Antibody Fv design against a DUF2087 domain-containing protein: a review of single substitutions

The target is a bacterial DUF2087 domain-containing protein, a family named for a domain of unknown function. The sequence used may be only one domain of it.

Target sequence: MSRDPIEGYFDREGRLMLWPSRKRGDLRQLVLKRLIARFEPEREYSEMEVNAILKAAHTFEDPALLRRELFDGGFLDRLPDGSRYRRIISEDDASPPA

The binder is an antibody Fv with a heavy chain (HC) and a light chain (LC), each numbered sequentially from its first residue. Binder residues are marked HC or LC below; target residues are called such.

Starting design: VH: EVKLHQSGAELVNPGASVKISCKAPGYNLTSRAFEWVKQRPGHGLEWIGEILLKIGRANYNEKFKDKATFTADTSSNTAYMQLSSLTSDDSAVYYCAKGLFEYWGQGTTVTVSS VL: DIELTQSPSSMYASLGERVTITCKASQDISNLLNWFQQKPGKSPKTLIYHTTELADGVPSRFSGSGSGQDYSLIISSLEFEDMGIYYCLQYNNYPYTFGGGTKLELK

In silico complex, binder last:
Amino acid sequence: MSRDPIEGYFDREGRLMLWPSRKRGDLRQLVLKRLIARFEPEREYSEMEVNAILKAAHTFEDPALLRRELFDGGFLDRLPDGSRYRRIISEDDASPPA
Amino acid sequence: EVKLHQSGAELVNPGASVKISCKAPGYNLTSRAFEWVKQRPGHGLEWIGEILLKIGRANYNEKFKDKATFTADTSSNTAYMQLSSLTSDDSAVYYCAKGLFEYWGQGTTVTVSS
Amino acid sequence: DIELTQSPSSMYASLGERVTITCKASQDISNLLNWFQQKPGKSPKTLIYHTTELADGVPSRFSGSGSGQDYSLIISSLEFEDMGIYYCLQYNNYPYTFGGGTKLELK
């Protein structure tokens, strides 16, 4: 009954198994939205820390691809020194604590 | 197929400025960086920098930080590069690109008269 | 800055020949590398992005491979329309840098 268009891209542990075709940019955006949820909104990360989170989040051994896509898609900010990252906060992500 | 459209060729005097446009019709301007590239005969391709519209920040190659200024108009899906204080070394073809360099504009030739 | 060294800088090849062009990075670039073709008077056209992914509309005779510092573009059977200049680009580190190009000419 699920209407989740990216359900088949994740395993039962919630890890991304396959990066969608580039012709499916719509699916790529949904995947990236799910991946960014593993990052804390108020924390800086080194590149190694970002890669470690992404390695735990997918199965095909390409954290650099996912890191770059998160950055290019506007989900991660690469700070001006080029070595640190921060999650970009949208209005939808800024839910009040409850 | 995404096509980037750049403004036409420019013939300008030394010391002047020029503004090059790059339009990405039907493409979400805010989701990806616009990249700018310079090509001179015999000098290959040089990355000038990028504009990250969702973040509102430009990143420049240090070599060009005092030469180029990037802006954008999200309502028209158009990015701009202004080149200032033009010299003969600025005579080149300038390209825009998007989608991690997957899509390229047709190029804009700038000729600075000597 | 990361240097990309392309080899050869120019070459002659015959129709139907297998052509290999290499791009060596001065440090690990984690497969964040694209290949482009440029014909005289034209803009670059993307052949391969992310080391191995064939761009839309590019013939299957083109392929890419590599990892770490060492990358290759392969044309399995050269066609007349494949003449031009080939460039690699890394986008792992600022500033992004291009290789010096490989000019491919018909023998």

The site is mostly helical and rich in charge. Target Arg22, Arg28, Arg67, Arg68 and Arg78 lie among the acids Glu69, Asp72 and Asp77, with greasy spots at Ala64, Leu65, Phe71 and Ile88. In the starting design, HC Arg32 paired with target Glu69 and Asp72, HC Arg57 with Asp77, HC Glu102 with Arg22, and LC Glu53 with Arg22 and Arg28. HC Leu100 lay against Arg68 and Asp72.

All structures and binding effects here were computed, not measured, and may be mistaken.

1. The first design made the substitution R32P in CDR-H1 of HC. It was predicted to be harmful, and the running best stayed as it was. HC Arg32 had formed salt bridges with target Glu69 and Asp72, although it also sat near the like-charged Arg28. With proline the model gave no reliable placement at the site. A likely reason is that proline has no charge to offer the two acids.

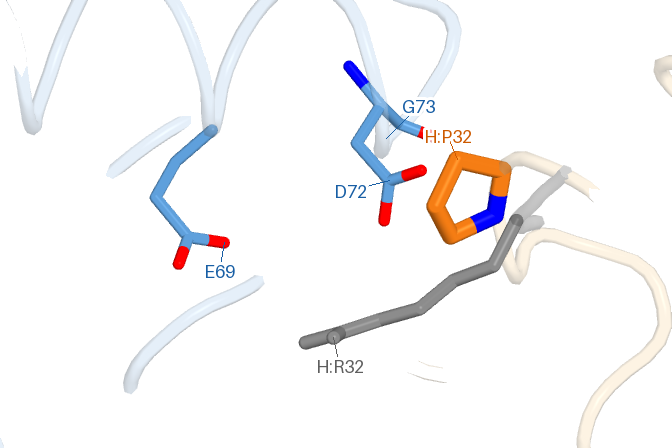
HC R32P laid onto the earlier design's pose, with the old side chain in gray, the new one in orange and target Glu69, Asp72 and Gly73 in blue. These views use one predicted model apiece and draw its polar contacts as dashes; some don't hold up in repeat predictions, and the text doesn't count them.

2. The next design carried R57I in CDR-H2 of HC. Predicted affinity was far lower than that of the running best, so the substitution was dropped. HC Arg57 had paired with target Asp77, and its side chain had hydrogen-bonded to the backbone of Arg78. No dependable pose came back with isoleucine, which, being uncharged and nonpolar, probably could not replace either contact.

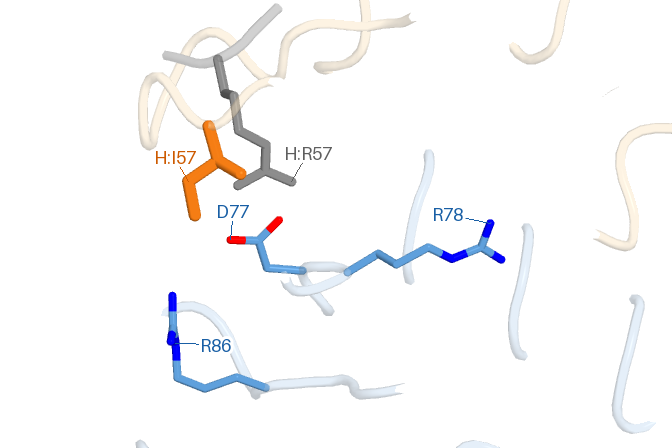
HC R57I beside target Asp77, Arg78 and Arg86.

3. This design made the substitution Y96D in CDR-L3 of LC. It was favored by the calculation over the running best and was carried forward. LC Tyr96 had hydrogen-bonded to target Arg68; LC Asp96 formed a salt bridge with the same residue. The gain plausibly came from setting an acid against a basic residue. Elsewhere, LC Leu32 now also touched Leu65, while HC Glu35 came near the like-charged Asp72.

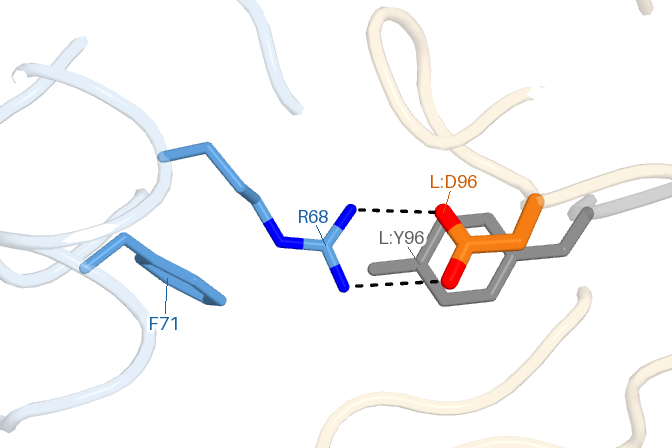
LC Y96D beside target Arg68 and Phe71.

4. Next came L100F in CDR-H3 of HC. It was predicted to weaken binding relative to the running best and was not kept. HC Leu100 had rested against target Arg68 and Asp72; the phenylalanine kept only the contact with Arg68. Salt bridges from HC Glu35 and HC Glu50 to Arg68 also disappeared. The larger aromatic ring may have fitted less well among these charged neighbors.

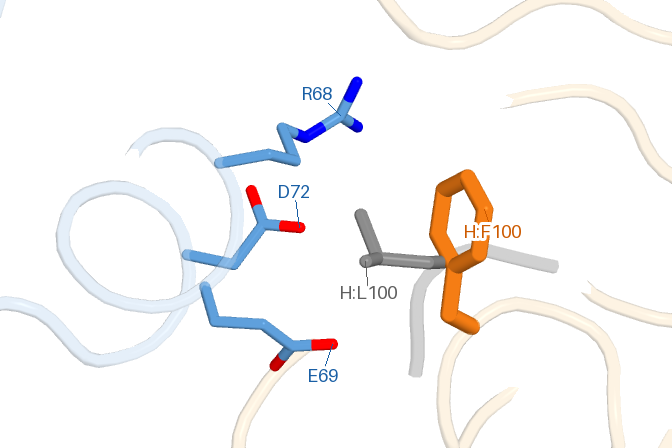
HC L100F beside target Arg68, Glu69 and Asp72.

5. Here the substitution was L32I in CDR-L1 of LC. It was disfavored by the calculation, and the running best was retained. Leucine and isoleucine are the same size and equally greasy, and both lay against target Ala64 and Leu65. The one recorded loss was elsewhere, a salt bridge between HC Glu35 and target Arg68. The contacts at position 32 itself do not explain the result.

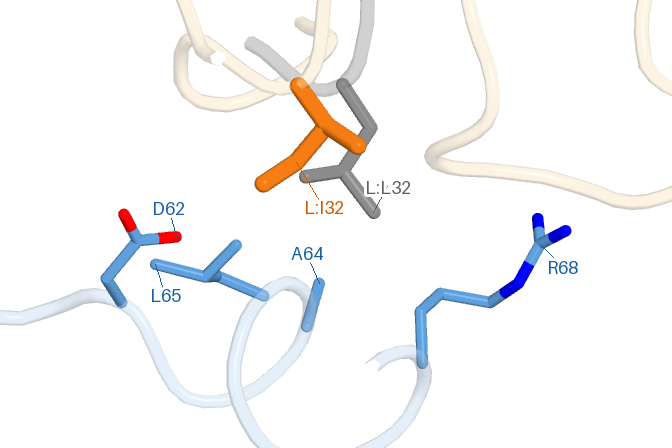
LC L32I beside target Asp62, Ala64, Leu65 and Arg68.

6. This design returned to CDR-L3 of LC with D96F. It was expected to hurt, and LC Asp96 stayed in the running best. The salt bridge to target Arg68 gave way to simple packing of the ring on that arginine, and the backbone hydrogen bond from LC Tyr91 to Arg68 was lost as well. Phenylalanine carries no charge to pair with the arginine, which probably mattered more than a new contact between HC Thr30 and target Gln29.

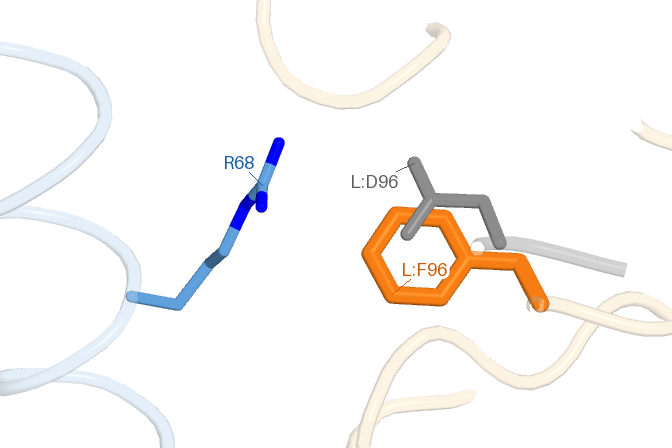
LC D96F beside target Arg68.

7. The substitution L100D put an acid in CDR-H3 of HC. Predicted affinity fell far below that of the running best, and the design was set aside. HC Leu100 had been in contact with target Arg68 and Asp72. The aspartate variant had no trustworthy pose, so its contacts cannot be described. Arg68 might have welcomed an acid, but the like charge of Asp72 probably counted against it.

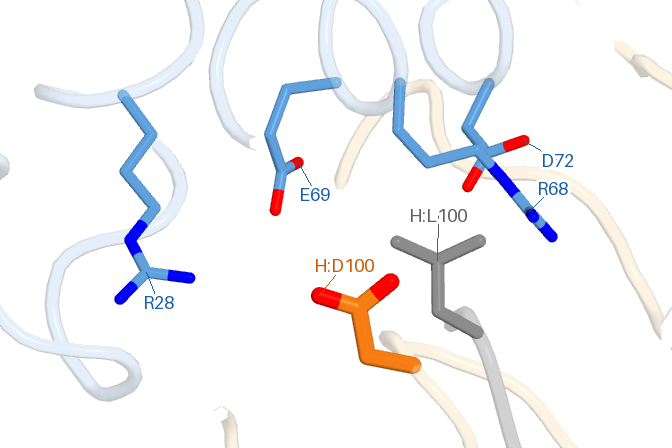
HC L100D beside target Arg28, Arg68, Glu69 and Asp72.

8. In CDR-H2 of HC, this design tried R57L. It was predicted to be severely harmful compared with the running best, which did not change. HC Arg57 had held a salt bridge with target Asp77, and with leucine the model could not place the binder with confidence. As with isoleucine at this position, the missing positive charge is the likeliest reason.

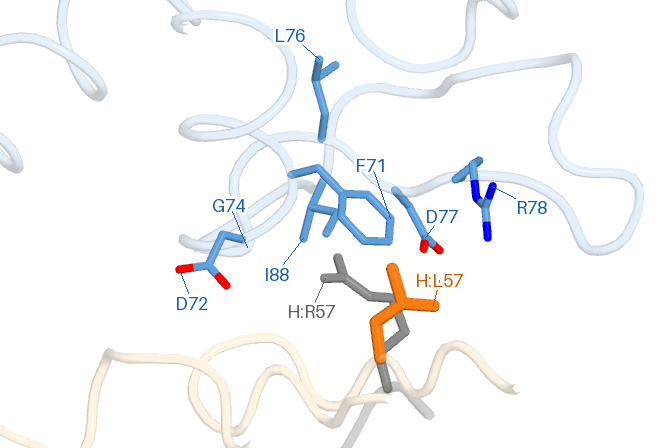
HC R57L laid onto the earlier design's pose, with target Phe71, Asp72, Gly74, Leu76, Asp77, Arg78 and Ile88.

9. The substitution R32Q kept a polar side chain in CDR-H1 of HC but removed its charge. It was predicted to weaken binding, so HC Arg32 remained in the running best. The arginine had paired with target Glu69 and Asp72, whereas the glutamine held no lasting contact with the target. The pose also shifted, and the salt bridge from HC Glu50 to target Arg68 was lost. Loss of the positive charge facing two acids fits the result.

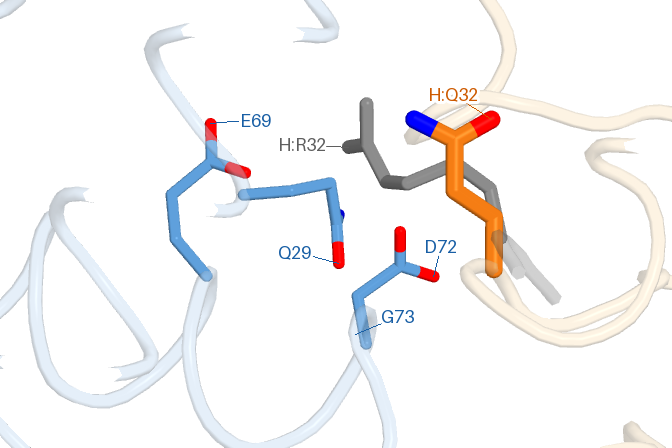
HC R32Q beside target Gln29, Glu69, Asp72 and Gly73.

10. At the same HC position, the next design carried R32S. Its predicted affinity was lower than that of the running best, and it was not adopted. The model placed the binder differently: HC Ser32 now hydrogen-bonded to the backbone of target Gly8, through both its own backbone and its side chain. The salt bridges to Glu69 and Asp72 were gone, and a small, uncharged serine could not have re-formed them.

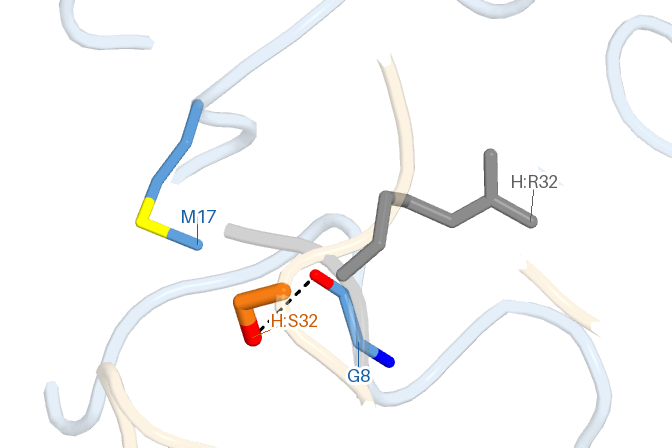
HC R32S with the old binder laid onto the new pose, beside target Gly8 and Met17.

11. This design made the substitution L100Y in CDR-H3 of HC. The calculation disfavored it against the running best, which kept its leucine. Tyrosine touched the same target residues as leucine had, Arg68 and Asp72, and HC Ser31 gained a backbone-to-backbone hydrogen bond with target Gly74. On contacts alone this looks no worse, so the lower prediction is unexplained.

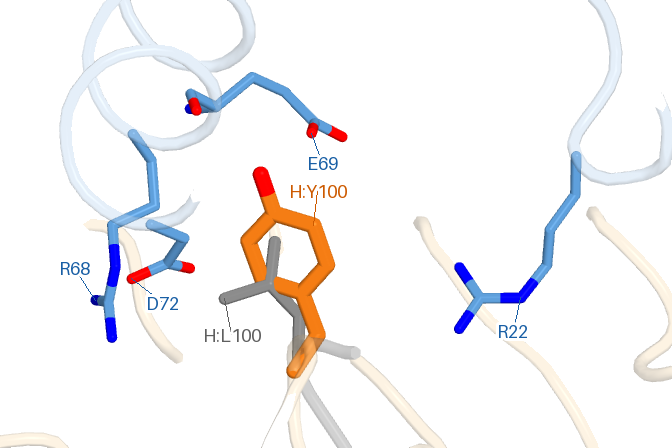
HC L100Y beside target Arg22, Arg68, Glu69 and Asp72.

12. The substitution E53R reversed a charge in CDR-L2 of LC. It was expected to hurt badly, and the running best stood. LC Glu53 had lain against target Arg22. With arginine there the model found no convincing pose, and repulsion between two positive side chains is the probable cause.

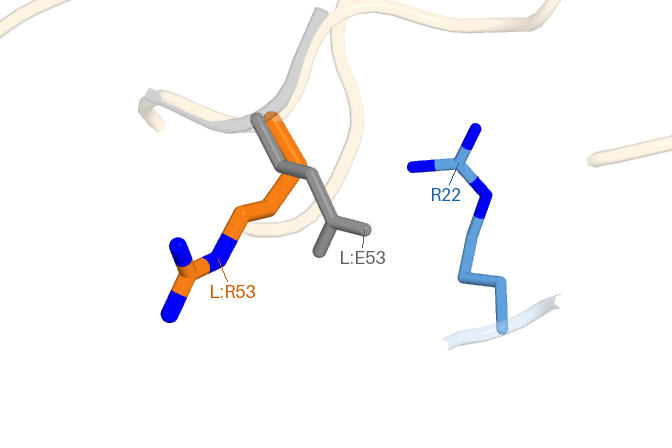
LC E53R laid onto the earlier design's pose, beside target Arg22.

13. In CDR-L3 of LC, this design replaced a large aromatic residue with the smallest one, Y94G. It was predicted to strengthen binding and became the running best. LC Tyr94 had hydrogen-bonded to target Arg68 and rested against Arg68, Phe71 and Arg78, whereas LC Gly94 made only slight contact with Arg78. The listed contacts point the other way and do not explain the gain.

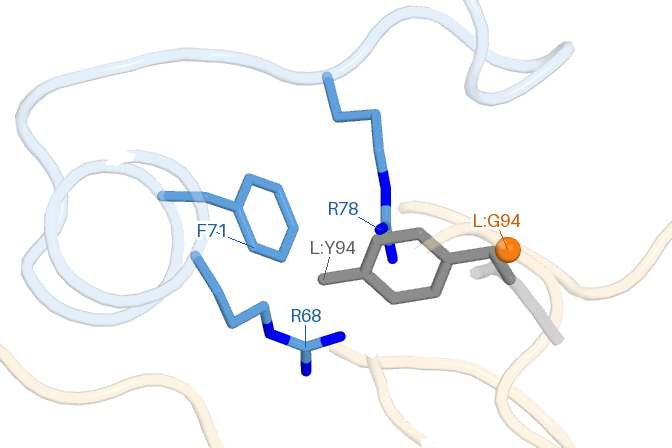
LC Y94G beside target Arg68, Phe71 and Arg78.

14. The substitution here was A33V in CDR-H1 of HC. It was predicted to be helpful and was carried forward. HC Ala33 had shared a backbone-to-backbone hydrogen bond with target Asp72; HC Val33 lay against Phe71 and Asp72. HC Thr30 now touched Gly25 and Gln29, and HC Ser31 hydrogen-bonded to Asp72, but HC Arg32 lost its salt bridges with Glu69 and Asp72. Valine's slightly larger nonpolar side chain probably suited Phe71.

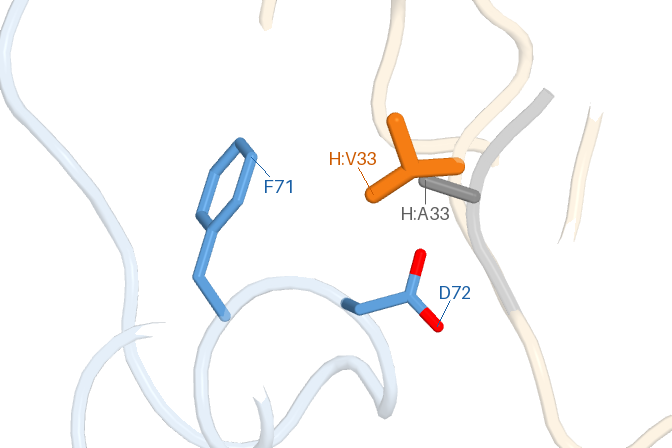
HC A33V beside target Phe71 and Asp72.

15. L100D in CDR-H3 of HC was tried again, now on the updated running best. It was again predicted to be harmful, though less severely than before, and was not kept. HC Leu100 had been in contact with target Arg68, Glu69 and Asp72, while HC Asp100 only grazed Arg22. LC Asp56 also exchanged its salt bridge with Arg22 for one with Lys23. An acid close to Glu69 and Asp72 was probably unwelcome.

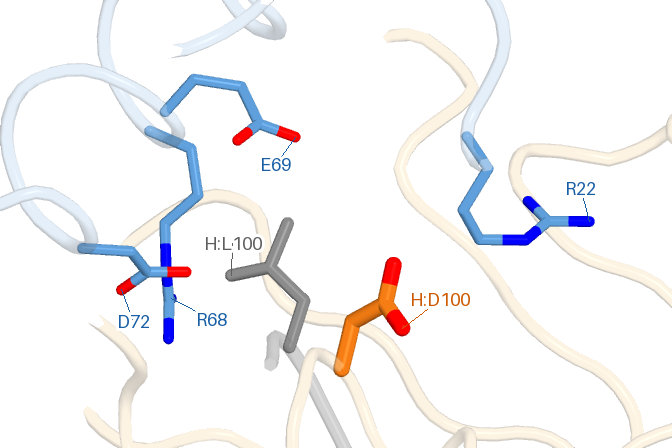
HC L100D in the updated design, beside target Arg22, Arg68, Glu69 and Asp72.

16. This design carried N28I in CDR-H1 of HC. It was predicted to be harmless, with affinity about equal to that of the running best, which was left unchanged. Neither the asparagine nor the isoleucine held a lasting contact with the target, which fits the flat result.

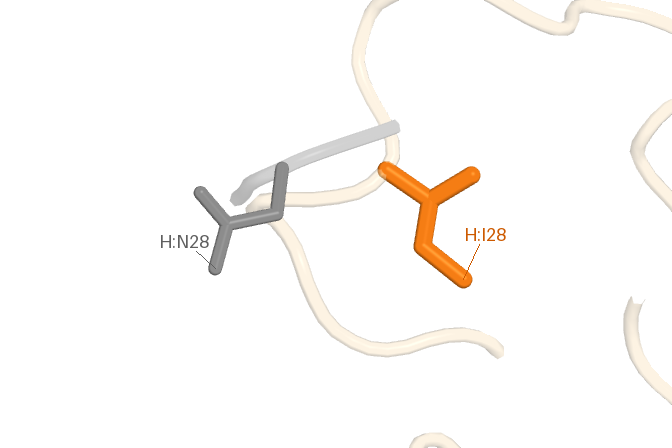
HC N28I, with no target residue close enough to be drawn.

17. Also in CDR-H1 of HC, the next substitution was T30N. The calculation put it level with the running best, and it was not adopted. HC Thr30 had rested against target Gly25 and Gln29. Asparagine kept the contact with Gln29, and its side chain hydrogen-bonded to the backbone of Gly25. One modest polar residue apparently served about as well as the other.

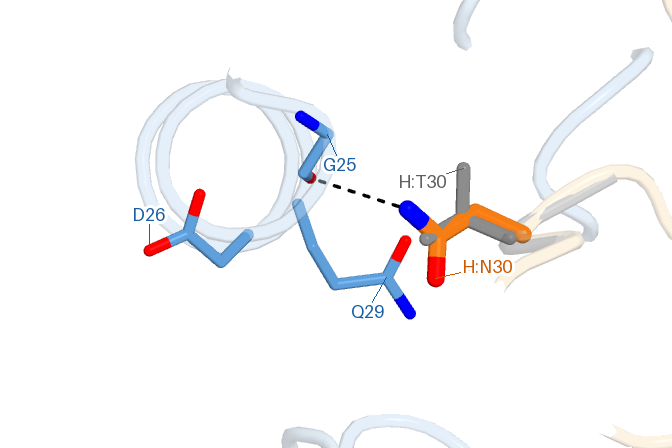
HC T30N beside target Gly25, Asp26 and Gln29.

18. This design made the substitution V33Y in CDR-H1 of HC. It was predicted to weaken binding, so HC Val33 stayed. Tyrosine met the same target residues, Phe71 and Asp72, but contacts nearby were lost: HC Arg32 with Gly74, HC Glu50 with Arg78, and HC Ile55 with Asp77. Tyrosine's greater bulk may have disturbed these neighbors.

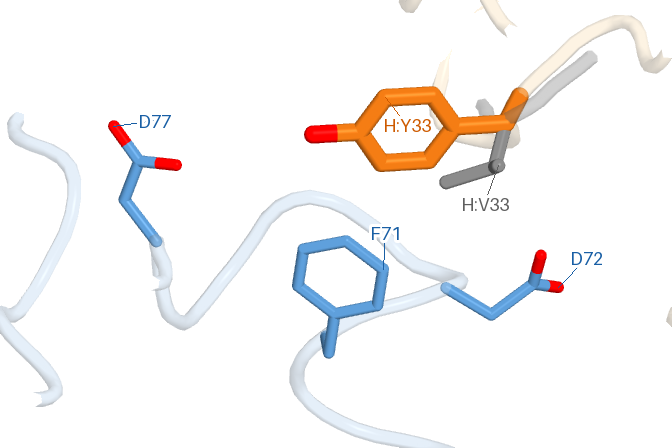
HC V33Y beside target Phe71, Asp72 and Asp77.

The overall best was therefore the starting design plus three substitutions: LC Y96D, LC Y94G and HC A33V. Its predicted affinity was far higher than that of the start, and its modelled interface was a confident one.

Final design: VH: EVKLHQSGAELVNPGASVKISCKAPGYNLTSRVFEWVKQRPGHGLEWIGEILLKIGRANYNEKFKDKATFTADTSSNTAYMQLSSLTSDDSAVYYCAKGLFEYWGQGTTVTVSS VL: DIELTQSPSSMYASLGERVTITCKASQDISNLLNWFQQKPGKSPKTLIYHTTELADGVPSRFSGSGSGQDYSLIISSLEFEDMGIYYCLQYNNGPDTFGGGTKLELK

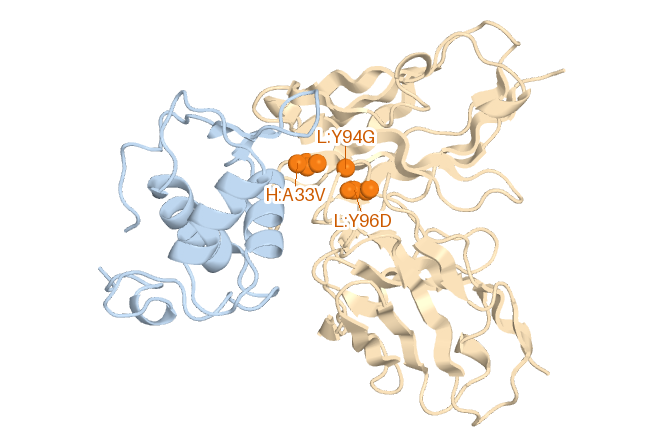
The whole final complex, with the target in pale blue, the binder in pale orange and the side chains that differ from the start as orange spheres.

What the predictions favor for this target is a binder that matches its charges and keeps its greasy contacts compact. HC position 57 needed arginine for target Asp77, and both nonpolar replacements were strongly disfavored. LC position 53 should stay acidic near Arg22, where a positive charge was predicted to be very harmful. LC position 96 favored aspartate facing Arg68 over tyrosine or phenylalanine.

HC position 100 favored leucine; phenylalanine, tyrosine and aspartate all fared worse. HC position 33 favored valine over the smaller alanine and the bulkier tyrosine. LC position 32 favored leucine over isoleucine, and LC position 94 glycine over tyrosine, though the contacts explain neither preference.

HC position 32 favored arginine over proline, glutamine and serine, but those tests came before A33V changed its contacts, so the lesson is less certain now. HC positions 28 and 30 tolerated the one change tried at each. HC Glu35, HC Glu50 and HC Glu102 paired with target arginines in the final model but were never varied, so their importance is only inferred. The main things to avoid are losing the positive charge at HC 57, placing one at LC 53, and putting an acid at HC 100.